Designing a nanobody against the edge of a chalcone isomerase domain

The target was a chalcone isomerase domain-containing protein from Vibrio, and the binder was a nanobody, a single antibody domain that reaches its target mainly through three loops, CDR1, CDR2 and CDR3. The site posed a mixed chemical problem. Its centre was a greasy stretch of the target, Leu40, Met42, Leu43, Phe44, Phe45 and Ile47, which called for apolar and aromatic partners. Around it lay polar and charged groups: Arg78 and Gln84 on one side, Gln92, Lys95, Asp168 and Lys171 on another. A binder had to cover the grease without leaving charges poorly matched. Every structure and every effect on binding described here was computed with a structure prediction model, not measured in a laboratory. Residues are numbered sequentially along each chain.

Target sequence: MDMNKLMVIACLVWISSAANATQPSSNEWRGWATVGEAQLSMLFFDIYQSELLSPSGSYSVEQDVTPHPLALSITYQRDISQKQLLDATVDQWQKLGFNGTDTVLWADTLSTIFPDIEEGHNITYVTNGQQGQFFHADQASSSKLIGVIEDEAFNDAFLSIWLSPNTDYPKLRQGLIGNNR

Starting nanobody, the first working design: EVQLQASGGGFVQPGGSLRLSCAASGYTSSIYAIGWFRQAPGKEREFVSAILLVYSGDTYYADSVKGRFTISRDNSKNTVYLQMNSLRAEDTATYYCAPRFNPDGGNDLDEFDYWGQGTQVTVSS

The predicted pose of the binder on its target:
């Protein structure tokens, strides 16, 4: 009888028990620590205030560009249509060099998720690396789940708009990753 | 590379109107905003107006031209216009259009580049 096989089975049971981490609920990310904050302004117009969150509030340059789990929370400071949100997202994906077939599919998905945004509304994206969730809050209401993403490549590509070292928004990135002290 | 060409200047009486054009060519998808600037002889260049080329295409005007000038764009022709109404002698200057490539520089007007000779606007009776 092989005693080593019994010990391996016992270790696997413990590993399974330790993997009881749950996916974030619709408001659990609000209890996460802030990694950083940043304001996007273009010319004389404030566009949005943004916040990056993680459970510990840490973001390491030695990790993946999009280490998981993360939440990116954006509060808009002006009205922005769904079309404007989609166009800006696709433009940034193209500038980052993502595959055109993928970005078309991702844009179609976002067209079923993104609303028209009014000033003061919030969009939050929360991801564990394999699945992501979009939340929307208007000025006075609680967050509402508006979409689920099951594409791992989307999760990284979407966050890369803000977190890639090659982003068009290097000052925004520095604030979000906690380097604006 | 990107090139901007300003045109449409001329002579006009006080109270008259002109429309300036700023035609963009080359890799124009790199431009996040276009601004108009002017310089009269013996004076420093001053900001006139700007338009964002992303999101809703917001516009901004210097106080000296608000209500008289309108900036707009024609996406089909990669052209930005400055409609100048109720012109005054003080509006006499060489007008330049300039691109902005940095979306993340806030309202820093030094982020606009200048190109070409500009176009002369002369307002006199």
């Amino acid at each position: 009888m092989d005693m080593n096989k019994l010990m391996v089975i016992a270790c696997l049971v413990w590993i399974s028990s330790a993997a009881n981490a749950t996916q974030p609920s619709s408001n659990e990310w609000r209890g996460w620590a802030t990694v950083g904050e940043a304001q996007l302004s273009m010319l004389f117009f404030d566009i949005y205030q943004s916040e990056l969150l993680s459970p510990s509030g840490s973001y390491s340059v030695e990790q993946d560009v999009t280490p998981h789990p993360l939440a990116l929370s954006i509060t808009y400071q002006r009205d922005i249509s769904q079309k404007q949100l989609l166009d800006a997202t696709v433009d940034q994906w193209q500038k980052l060099g993502f595959n055109g077939t993928d970005t078309v599919l991702w844009a179609d998905t976002l067209s079923t998720i993104f609303p028209d945004i009014e000033e003061g509304h919030n969009i939050t994206y929360v991801t564990n690396g394999q699945q992501g969730q979009f939340f929307h809050a208007d000025q006075a209401s609680s967050s509402k789940l508006i979409g689920v993403i099951e594409d791992e490549a989307f999760n990284d590509a979407f966050l890369s708009i803000w977190l890639s070292p090659n982003t068009d928004y290097p000052k925004l990135r520095q604030g979000l990753i906690g380097n604006n002290r | 590379e990107v090139q901007l060409q300003a045109s449409g200047g001329g002579f006009v009486q006080p109270g008259g109107s002109l429309r300036l054009s700023c035609a963009a060519s080359g890799y124009t998808s790199s431009i996040y905003a276009i601004g108009w600037f002017r310089q009269a002889p013996g004076k420093e260049r001053e900001f006139v107006s700007a338009i964002l080329l992303v999101y809703s295409g917001d516009t901004y005007y210097a106080d000296s031209v608000k209500g008289r000038f309108t900036i707009s764009r024609d996406n089909s022709k990669n052209t930005v216009y400055l409609q100048m109404n109720s012109l005054r002698a003080e509006d006499t200057a060489t007008y330049y259009c300039a691109p902005r490539f940095n979306p993340d520089g806030g309202n820093d007007l030094d982020e606009f580049d200048y190109w070409g000779q500009g176009t002369q606007v002369t307002v006199s009776s």

1. The first candidate carried the mutations Ser56Tyr in CDR2 and Leu109Asn and Phe112Tyr in CDR3. It was predicted to bind less well than the working design, which was kept. In the working design, Leu109 had covered the target's Phe44 and Phe112 had covered Leu43; neither replacement held a steady contact. Tyr56 did gain contact with the target's Gln84, where Ser56 had made only slight contact. A likely reason for the decline is that polar Asn109 suited aromatic Phe44 less well than leucine did, though the three changes were not separated.

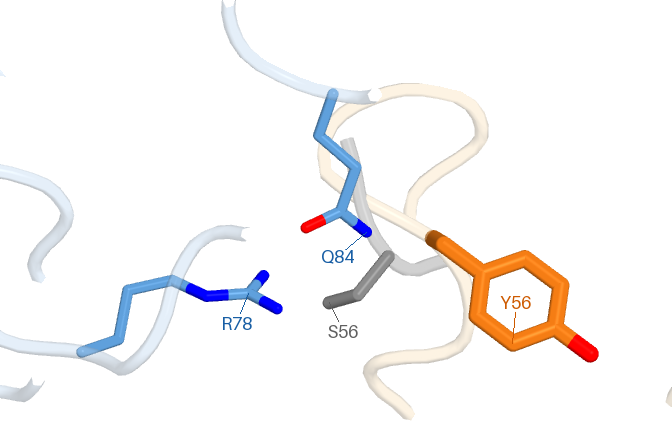
Close-up of Ser56Tyr near the target's Arg78 and Gln84, with the old side chain in gray, the new one in orange and target residues in blue. The close-ups each come from a single predicted structure, whose polar contacts are dashed; the text follows the consensus of the predictions, so the two can differ.

2. The next candidate combined Tyr32Phe in CDR1, Asp58Asn in CDR2 and Phe112Trp in CDR3. It ranked far lower, and the working design stayed in place. The model could not settle on a reliable placement, so there were no new contacts to read. Before the change, Tyr32 had hydrogen-bonded to the target's Gln92, Lys95 and Asp168, Asp58 had paired with Arg78, and Phe112 had rested against Leu43. Asparagine is neutral and cannot replace the salt bridge to Arg78, which may have contributed.

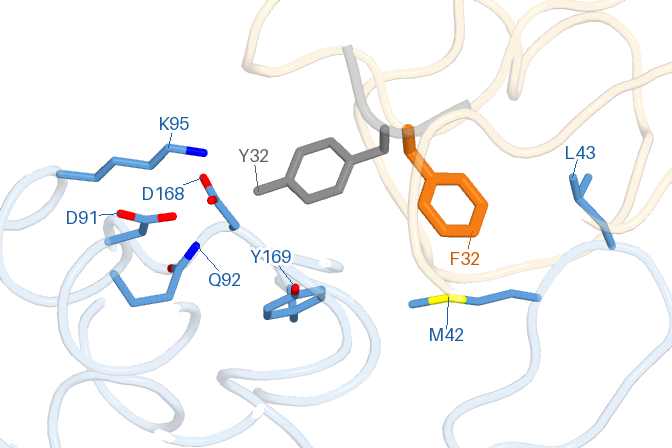
Close-up of Tyr32Phe, with target residues including Gln92, Lys95 and Asp168.

3. Tyr55Lys and Thr59Val, both in CDR2, were tried together. The modelled interface deteriorated severely, and the working design was unchanged. Tyr55 had sat among the target's Met42, Ile47, Ile80 and Ala88, while Thr59 had only grazed Phe45. No dependable pose emerged for the variant. The probable difficulty was placing a positively charged lysine where an aromatic ring had met mostly apolar neighbours.

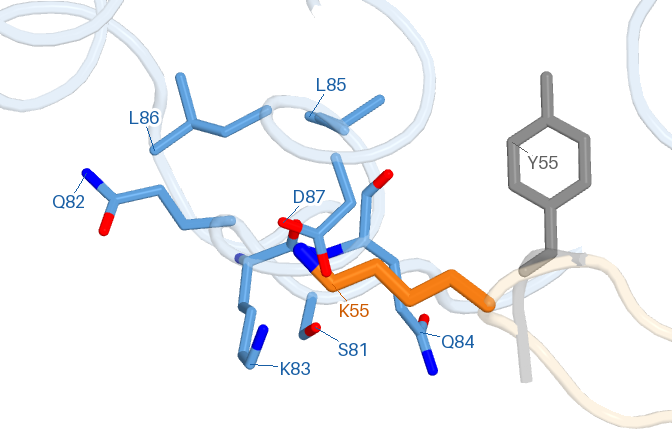
Close-up of Tyr55Lys laid onto the earlier design's pose, with target residues including Gln82, Gln84 and Asp87.

4. Two CDR3 mutations followed, Gly106Ser and Leu109Lys. This candidate was expected to be a much weaker binder, so the working design remained. Lys109 still lay against the target's Phe44, as Leu109 had. The losses were elsewhere: the backbone hydrogen bonds from Gly106 and Asn107 to Leu43 disappeared, as did the contact between Arg100 and Leu43. Losing that backbone pairing plausibly loosened the loop's hold, but which mutation caused it cannot be told.

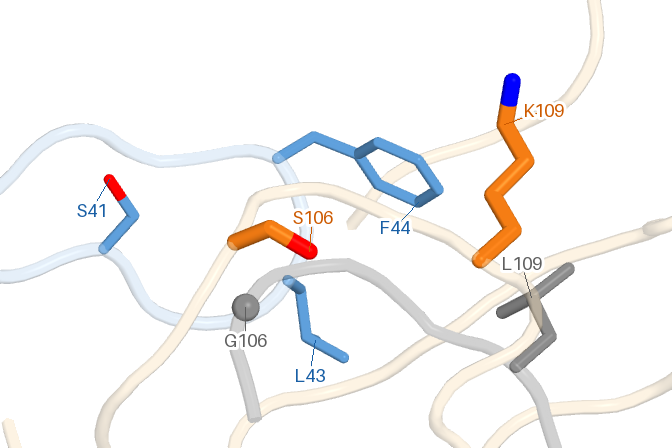
Close-up of Gly106Ser and Leu109Lys near the target's Ser41, Leu43 and Phe44.

5. Here the mutations were Tyr32His in CDR1, Leu52Asp in CDR2 and Arg100Glu in CDR3. Predicted binding diminished sharply, and the working design was retained. Leu52 had lain over the target's Met42, Leu43 and Phe45, Arg100 had touched Leu43, and Tyr32 had supplied its hydrogen bonds. The variant gave no trustworthy pose. An aspartate facing that apolar trio is a reasonable suspect, since a charged group gains little from such surroundings.

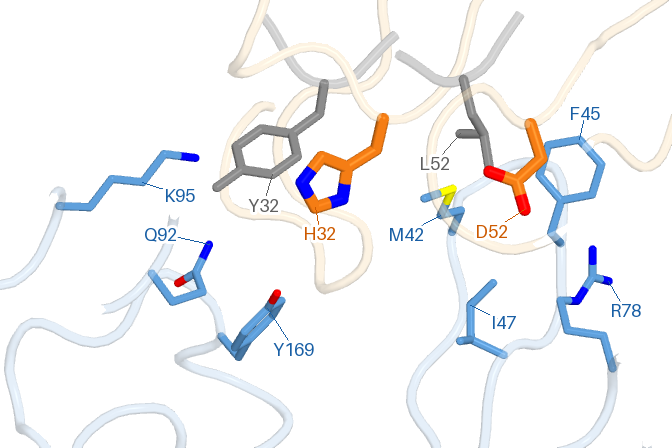
Close-up of Tyr32His and Leu52Asp, with target residues including Met42, Phe45, Gln92 and Lys95.

6. Tyr32Gln in CDR1 was paired with Pro103Ile in CDR3. The candidate ranked far below the working design, which did not change. Tyr32 had bonded to the target's Gln92, Lys95 and Asp168, and Pro103 had leaned on Asp168 and Tyr169. Again the predicted placement was too uncertain to interpret. Glutamine is polar and isoleucine apolar, as a bond-former and a packing residue might be, so the known contacts do not explain so large a drop.

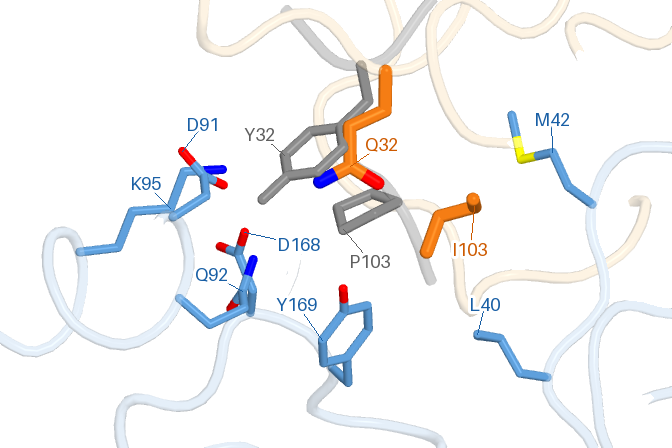
Close-up of Pro103Ile and Tyr32Gln, with target residues including Lys95, Asp168 and Tyr169.

7. The mutations Tyr32Asp in CDR1 and Thr59Ala in CDR2 came next. The prediction was essentially level with the working design, which was therefore kept. Asp32 lost all the hydrogen bonds that Tyr32 had made to the target's Gln92, Lys95 and Asp168, and found no steady replacement. Ala59 kept the same slight contact with Phe45, while Tyr55 newly reached Leu40. The level result suggests that the bonds of Tyr32 were not indispensable in the model, and it cautions against blaming position 32 alone for earlier failures.

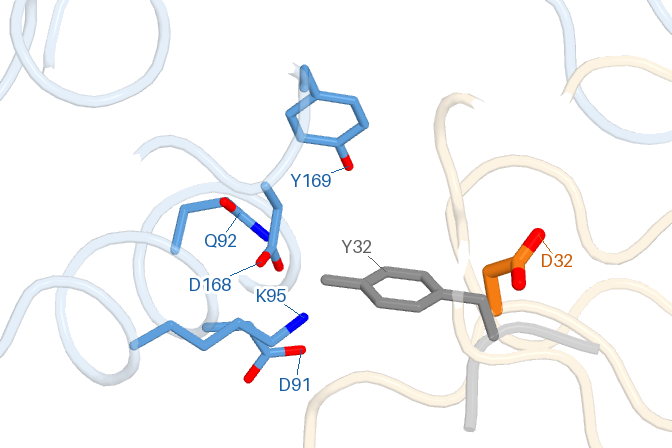
Close-up of Tyr32Asp, with target residues including Gln92, Lys95 and Asp168.

8. Ala50Leu and Val54Gly altered CDR2 at two points. The candidate was predicted to bind far more weakly, leaving the working design as it was. Ala50 had made marginal contact with the target's Leu43, and Val54 had covered Met42. The variant had no reliable pose. Glycine has no side chain with which to cover Met42, and leucine is bulkier than alanine; either could have mattered, and the pair was never split.

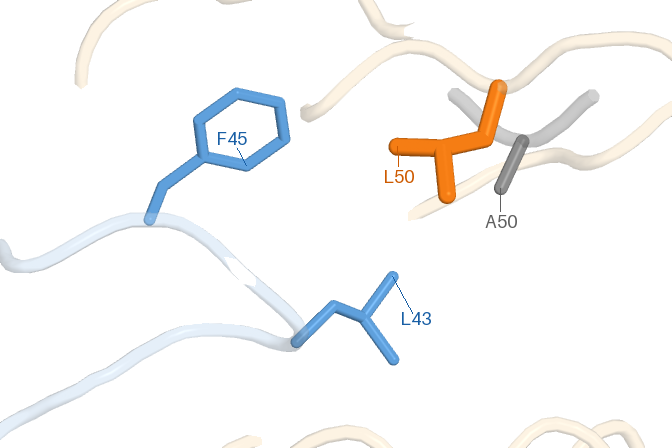
Close-up of Ala50Leu near the target's Leu43 and Phe45.

9. This candidate joined Ser56Phe in CDR2 to Gly106Pro and Asn107Ile in CDR3. Its modelled interface was far worse, and the working design stood. Ser56 had made slight contact with the target's Arg78 and Gln84. Gly106 and Asn107 had both paired with Leu43 through their backbones, and Asn107 had also covered Leu43 and Phe44. The new placement was not dependable. Proline's backbone is rigid and has less hydrogen-bonding capacity, so Pro106 may have disturbed the pairing.

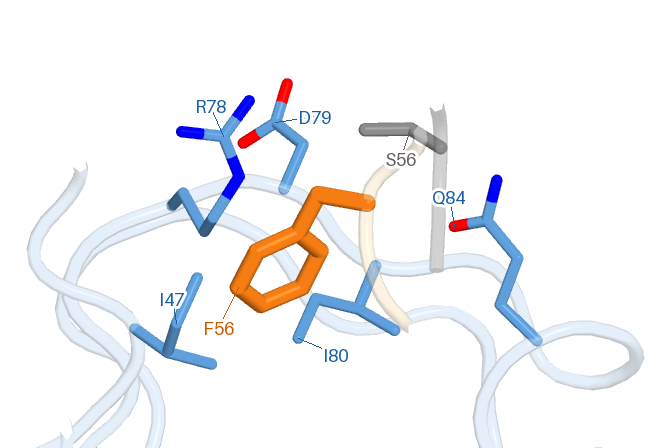
Close-up of Ser56Phe laid onto the earlier design's pose, with target residues including Arg78, Ile80 and Gln84.

10. Ser30Arg in CDR1 and Gly57Asp in CDR2 were introduced together. The candidate ranked higher and became the new working design. Neither original residue had a steady contact with the target, and the replacements added little: Arg30 came loosely near Lys95, and Asp57 near Gln84. Tyr32 gained contact with Met42, while Val54 lost its own contact there. These small shifts do not account for the predicted gain, particularly as arginine and lysine carry the same charge.

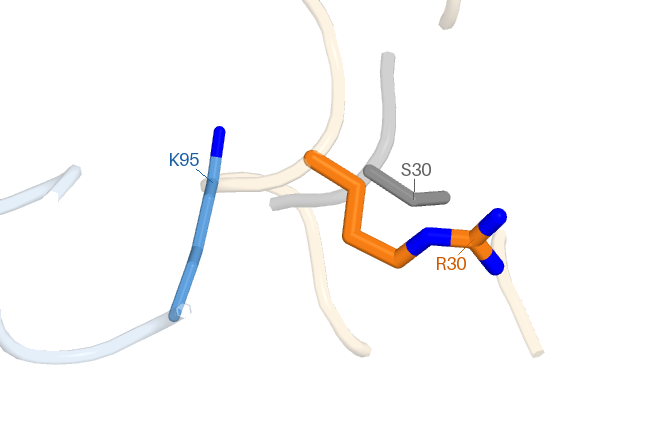
Close-up of Ser30Arg near the target's Lys95.

11. Onto that design went Ser56Asp in CDR2 and Arg100Tyr in CDR3. The result was expected to be a stronger binder, and it replaced the working design. Asp56 formed a salt bridge with the target's Arg78 and a hydrogen bond with Gln84, where Ser56 had only brushed Gln84. Tyr100 covered Met42 as well as Leu43, whereas Arg100 had reached Leu43 alone. There were costs: Ser29 lost its backbone bond to Lys95, and Tyr32 lost its bonds to Gln92 and Asp168. The negative charge placed opposite Arg78 probably helped, though Tyr100 arrived with it.

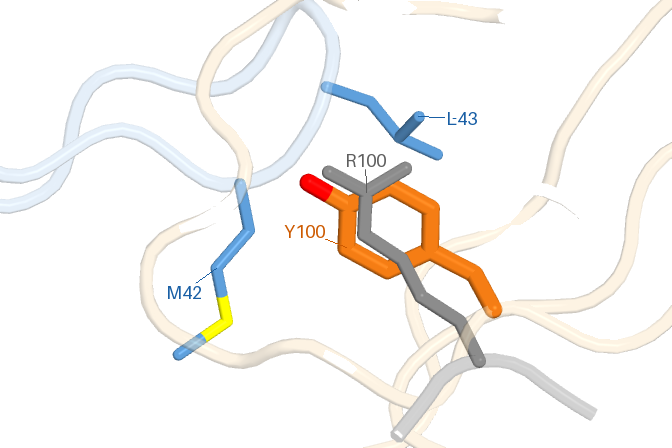
Close-up of Arg100Tyr near the target's Met42 and Leu43.

12. Ala33Val in CDR1 was combined with Pro103Leu and Asn107Pro in CDR3. Predicted binding was boosted again, and this candidate became the working design. Val33 spread over the target's Met42, Leu43 and Phe45, where Ala33 had barely met Leu43. Leu103 kept the contacts with Asp168 and Tyr169 and added Met42. Pro107 gave up the backbone bond to Leu43 but covered Phe44, and Gly105 gained a backbone bond to Lys171. The larger apolar side chains at 33 and 103 likely suited this greasy surface, although their shares cannot be separated.

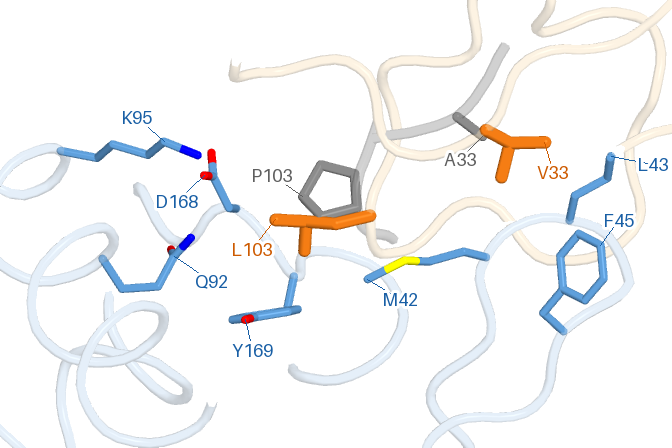
Close-up of Pro103Leu and Ala33Val, with target residues including Met42, Leu43, Phe45 and Tyr169.

13. Tyr55Asn and Asp58Met in CDR2 accompanied Leu103Tyr in CDR3. The candidate fell far behind the working design, which was retained. Tyr55 had touched the target's Ile47, Arg78, Ile80 and Gln84; Asn55 met only Asp79. Met58 stayed beside Phe45 and Arg78 but could not form a salt bridge. Asp56 also lost its pairing with Arg78 and ended up near the like-charged Asp79. Tyr103 still covered Met42 and Tyr169, and added Leu40. The weakened charge pairing around Arg78 is a plausible cause, but not an isolated one.

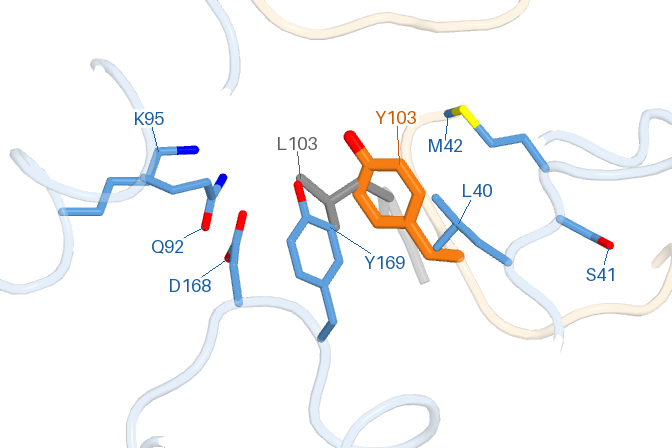
Close-up of Leu103Tyr, with target residues including Leu40, Met42 and Tyr169.

14. Asp58Glu in CDR2 and Leu103Lys in CDR3 formed the next pair. The candidate ranked lower, and the working design was kept. Glu58 preserved both the salt bridge to the target's Arg78 and the contact with Phe45. Lys103, by contrast, made only faint contact with Ser41, Met42, Asp168 and Tyr169, and Gly106 lost its backbone bonds to Ser41 and Leu43. Because position 58 kept its contacts, the swap of an apolar side chain for a charged one at 103 is the likelier source of the decline.

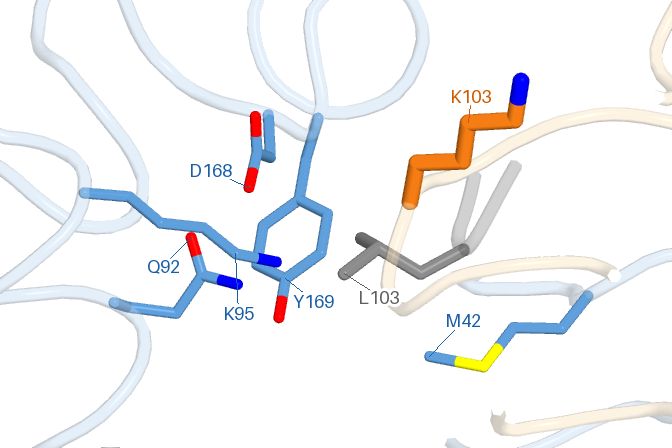
Close-up of Leu103Lys, with target residues including Met42, Asp168 and Tyr169.

15. Tyr32Phe in CDR1 was tested with Leu103Ile in CDR3. The two designs were predicted to be nearly equal, so the working design remained. Phe32 covered the target's Met42 just as Tyr32 had. Ile103 kept its contacts with Asp168 and Tyr169 but lost Met42, and the backbone bond from Gly105 to Lys171 vanished. Both replacements were apolar, which probably preserved most of what these positions offered.

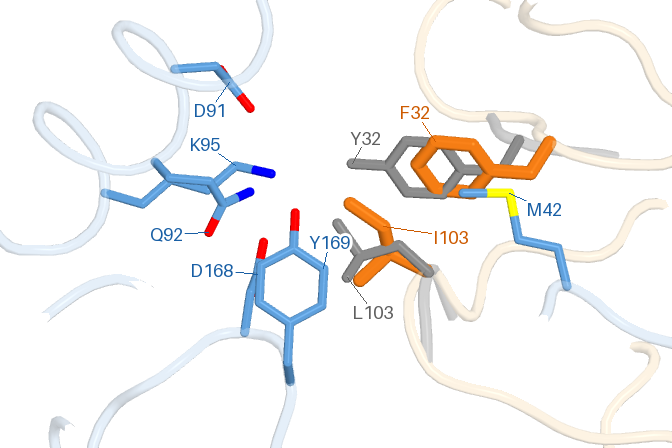
Close-up of Leu103Ile and Tyr32Phe, with target residues including Met42, Asp168 and Tyr169.

The overall best was the twelfth candidate, predicted to be a far stronger binder than the starting nanobody. It combined Ser30Arg, Ala33Val, Ser56Asp, Gly57Asp, Arg100Tyr, Pro103Leu and Asn107Pro.

Final nanobody: EVQLQASGGGFVQPGGSLRLSCAASGYTSRIYVIGWFRQAPGKEREFVSAILLVYDDDTYYADSVKGRFTISRDNSKNTVYLQMNSLRAEDTATYYCAPYFNLDGGPDLDEFDYWGQGTQVTVSS

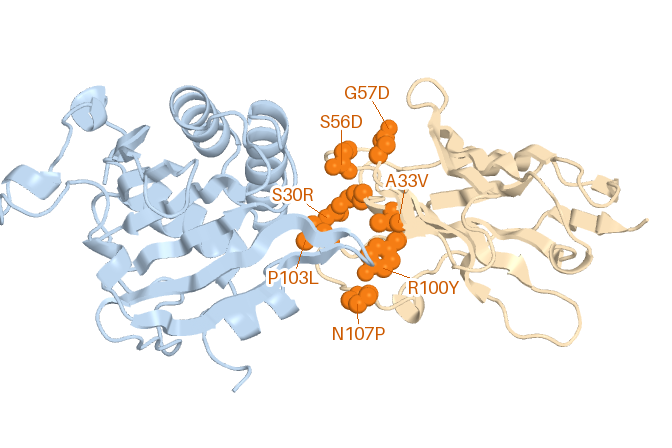
The whole final complex, with the target in pale blue, the binder in pale orange and the side chains that differ from the start shown as orange spheres.

What did this target want from a binder? The predictions favored apolar or aromatic side chains over its greasy centre: valine at 33, leucine at 52, tyrosine at 100 and leucine at 103. Position 103 tolerated isoleucine in the final background, but lysine there accompanied a loss. Tyrosine at 55 was worth keeping, since both candidates that replaced it fell far behind, each with other changes present. Leucine at 109 and phenylalanine at 112 also looked best left alone, with the same reservation.

Beside Arg78, the predictions favored negative charge at 56 and 58. Glutamate at 58 kept the salt bridge, whereas asparagine and methionine, which cannot form one, appeared only in much poorer candidates. In CDR3, glycine at 106 deserved protection for its backbone bonds to the target's strand; position 107 accepted proline within a successful combination. Position 32 was more forgiving: aspartate and phenylalanine each appeared in a candidate level with its working design.

The main things to avoid were charges facing the apolar centre, loss of the negative partners of Arg78, and disruption of the backbone pairing at 106. Most mutations were tested in groups, so these are leanings rather than rules, and the benefit of Ser30Arg with Gly57Asp remains unexplained.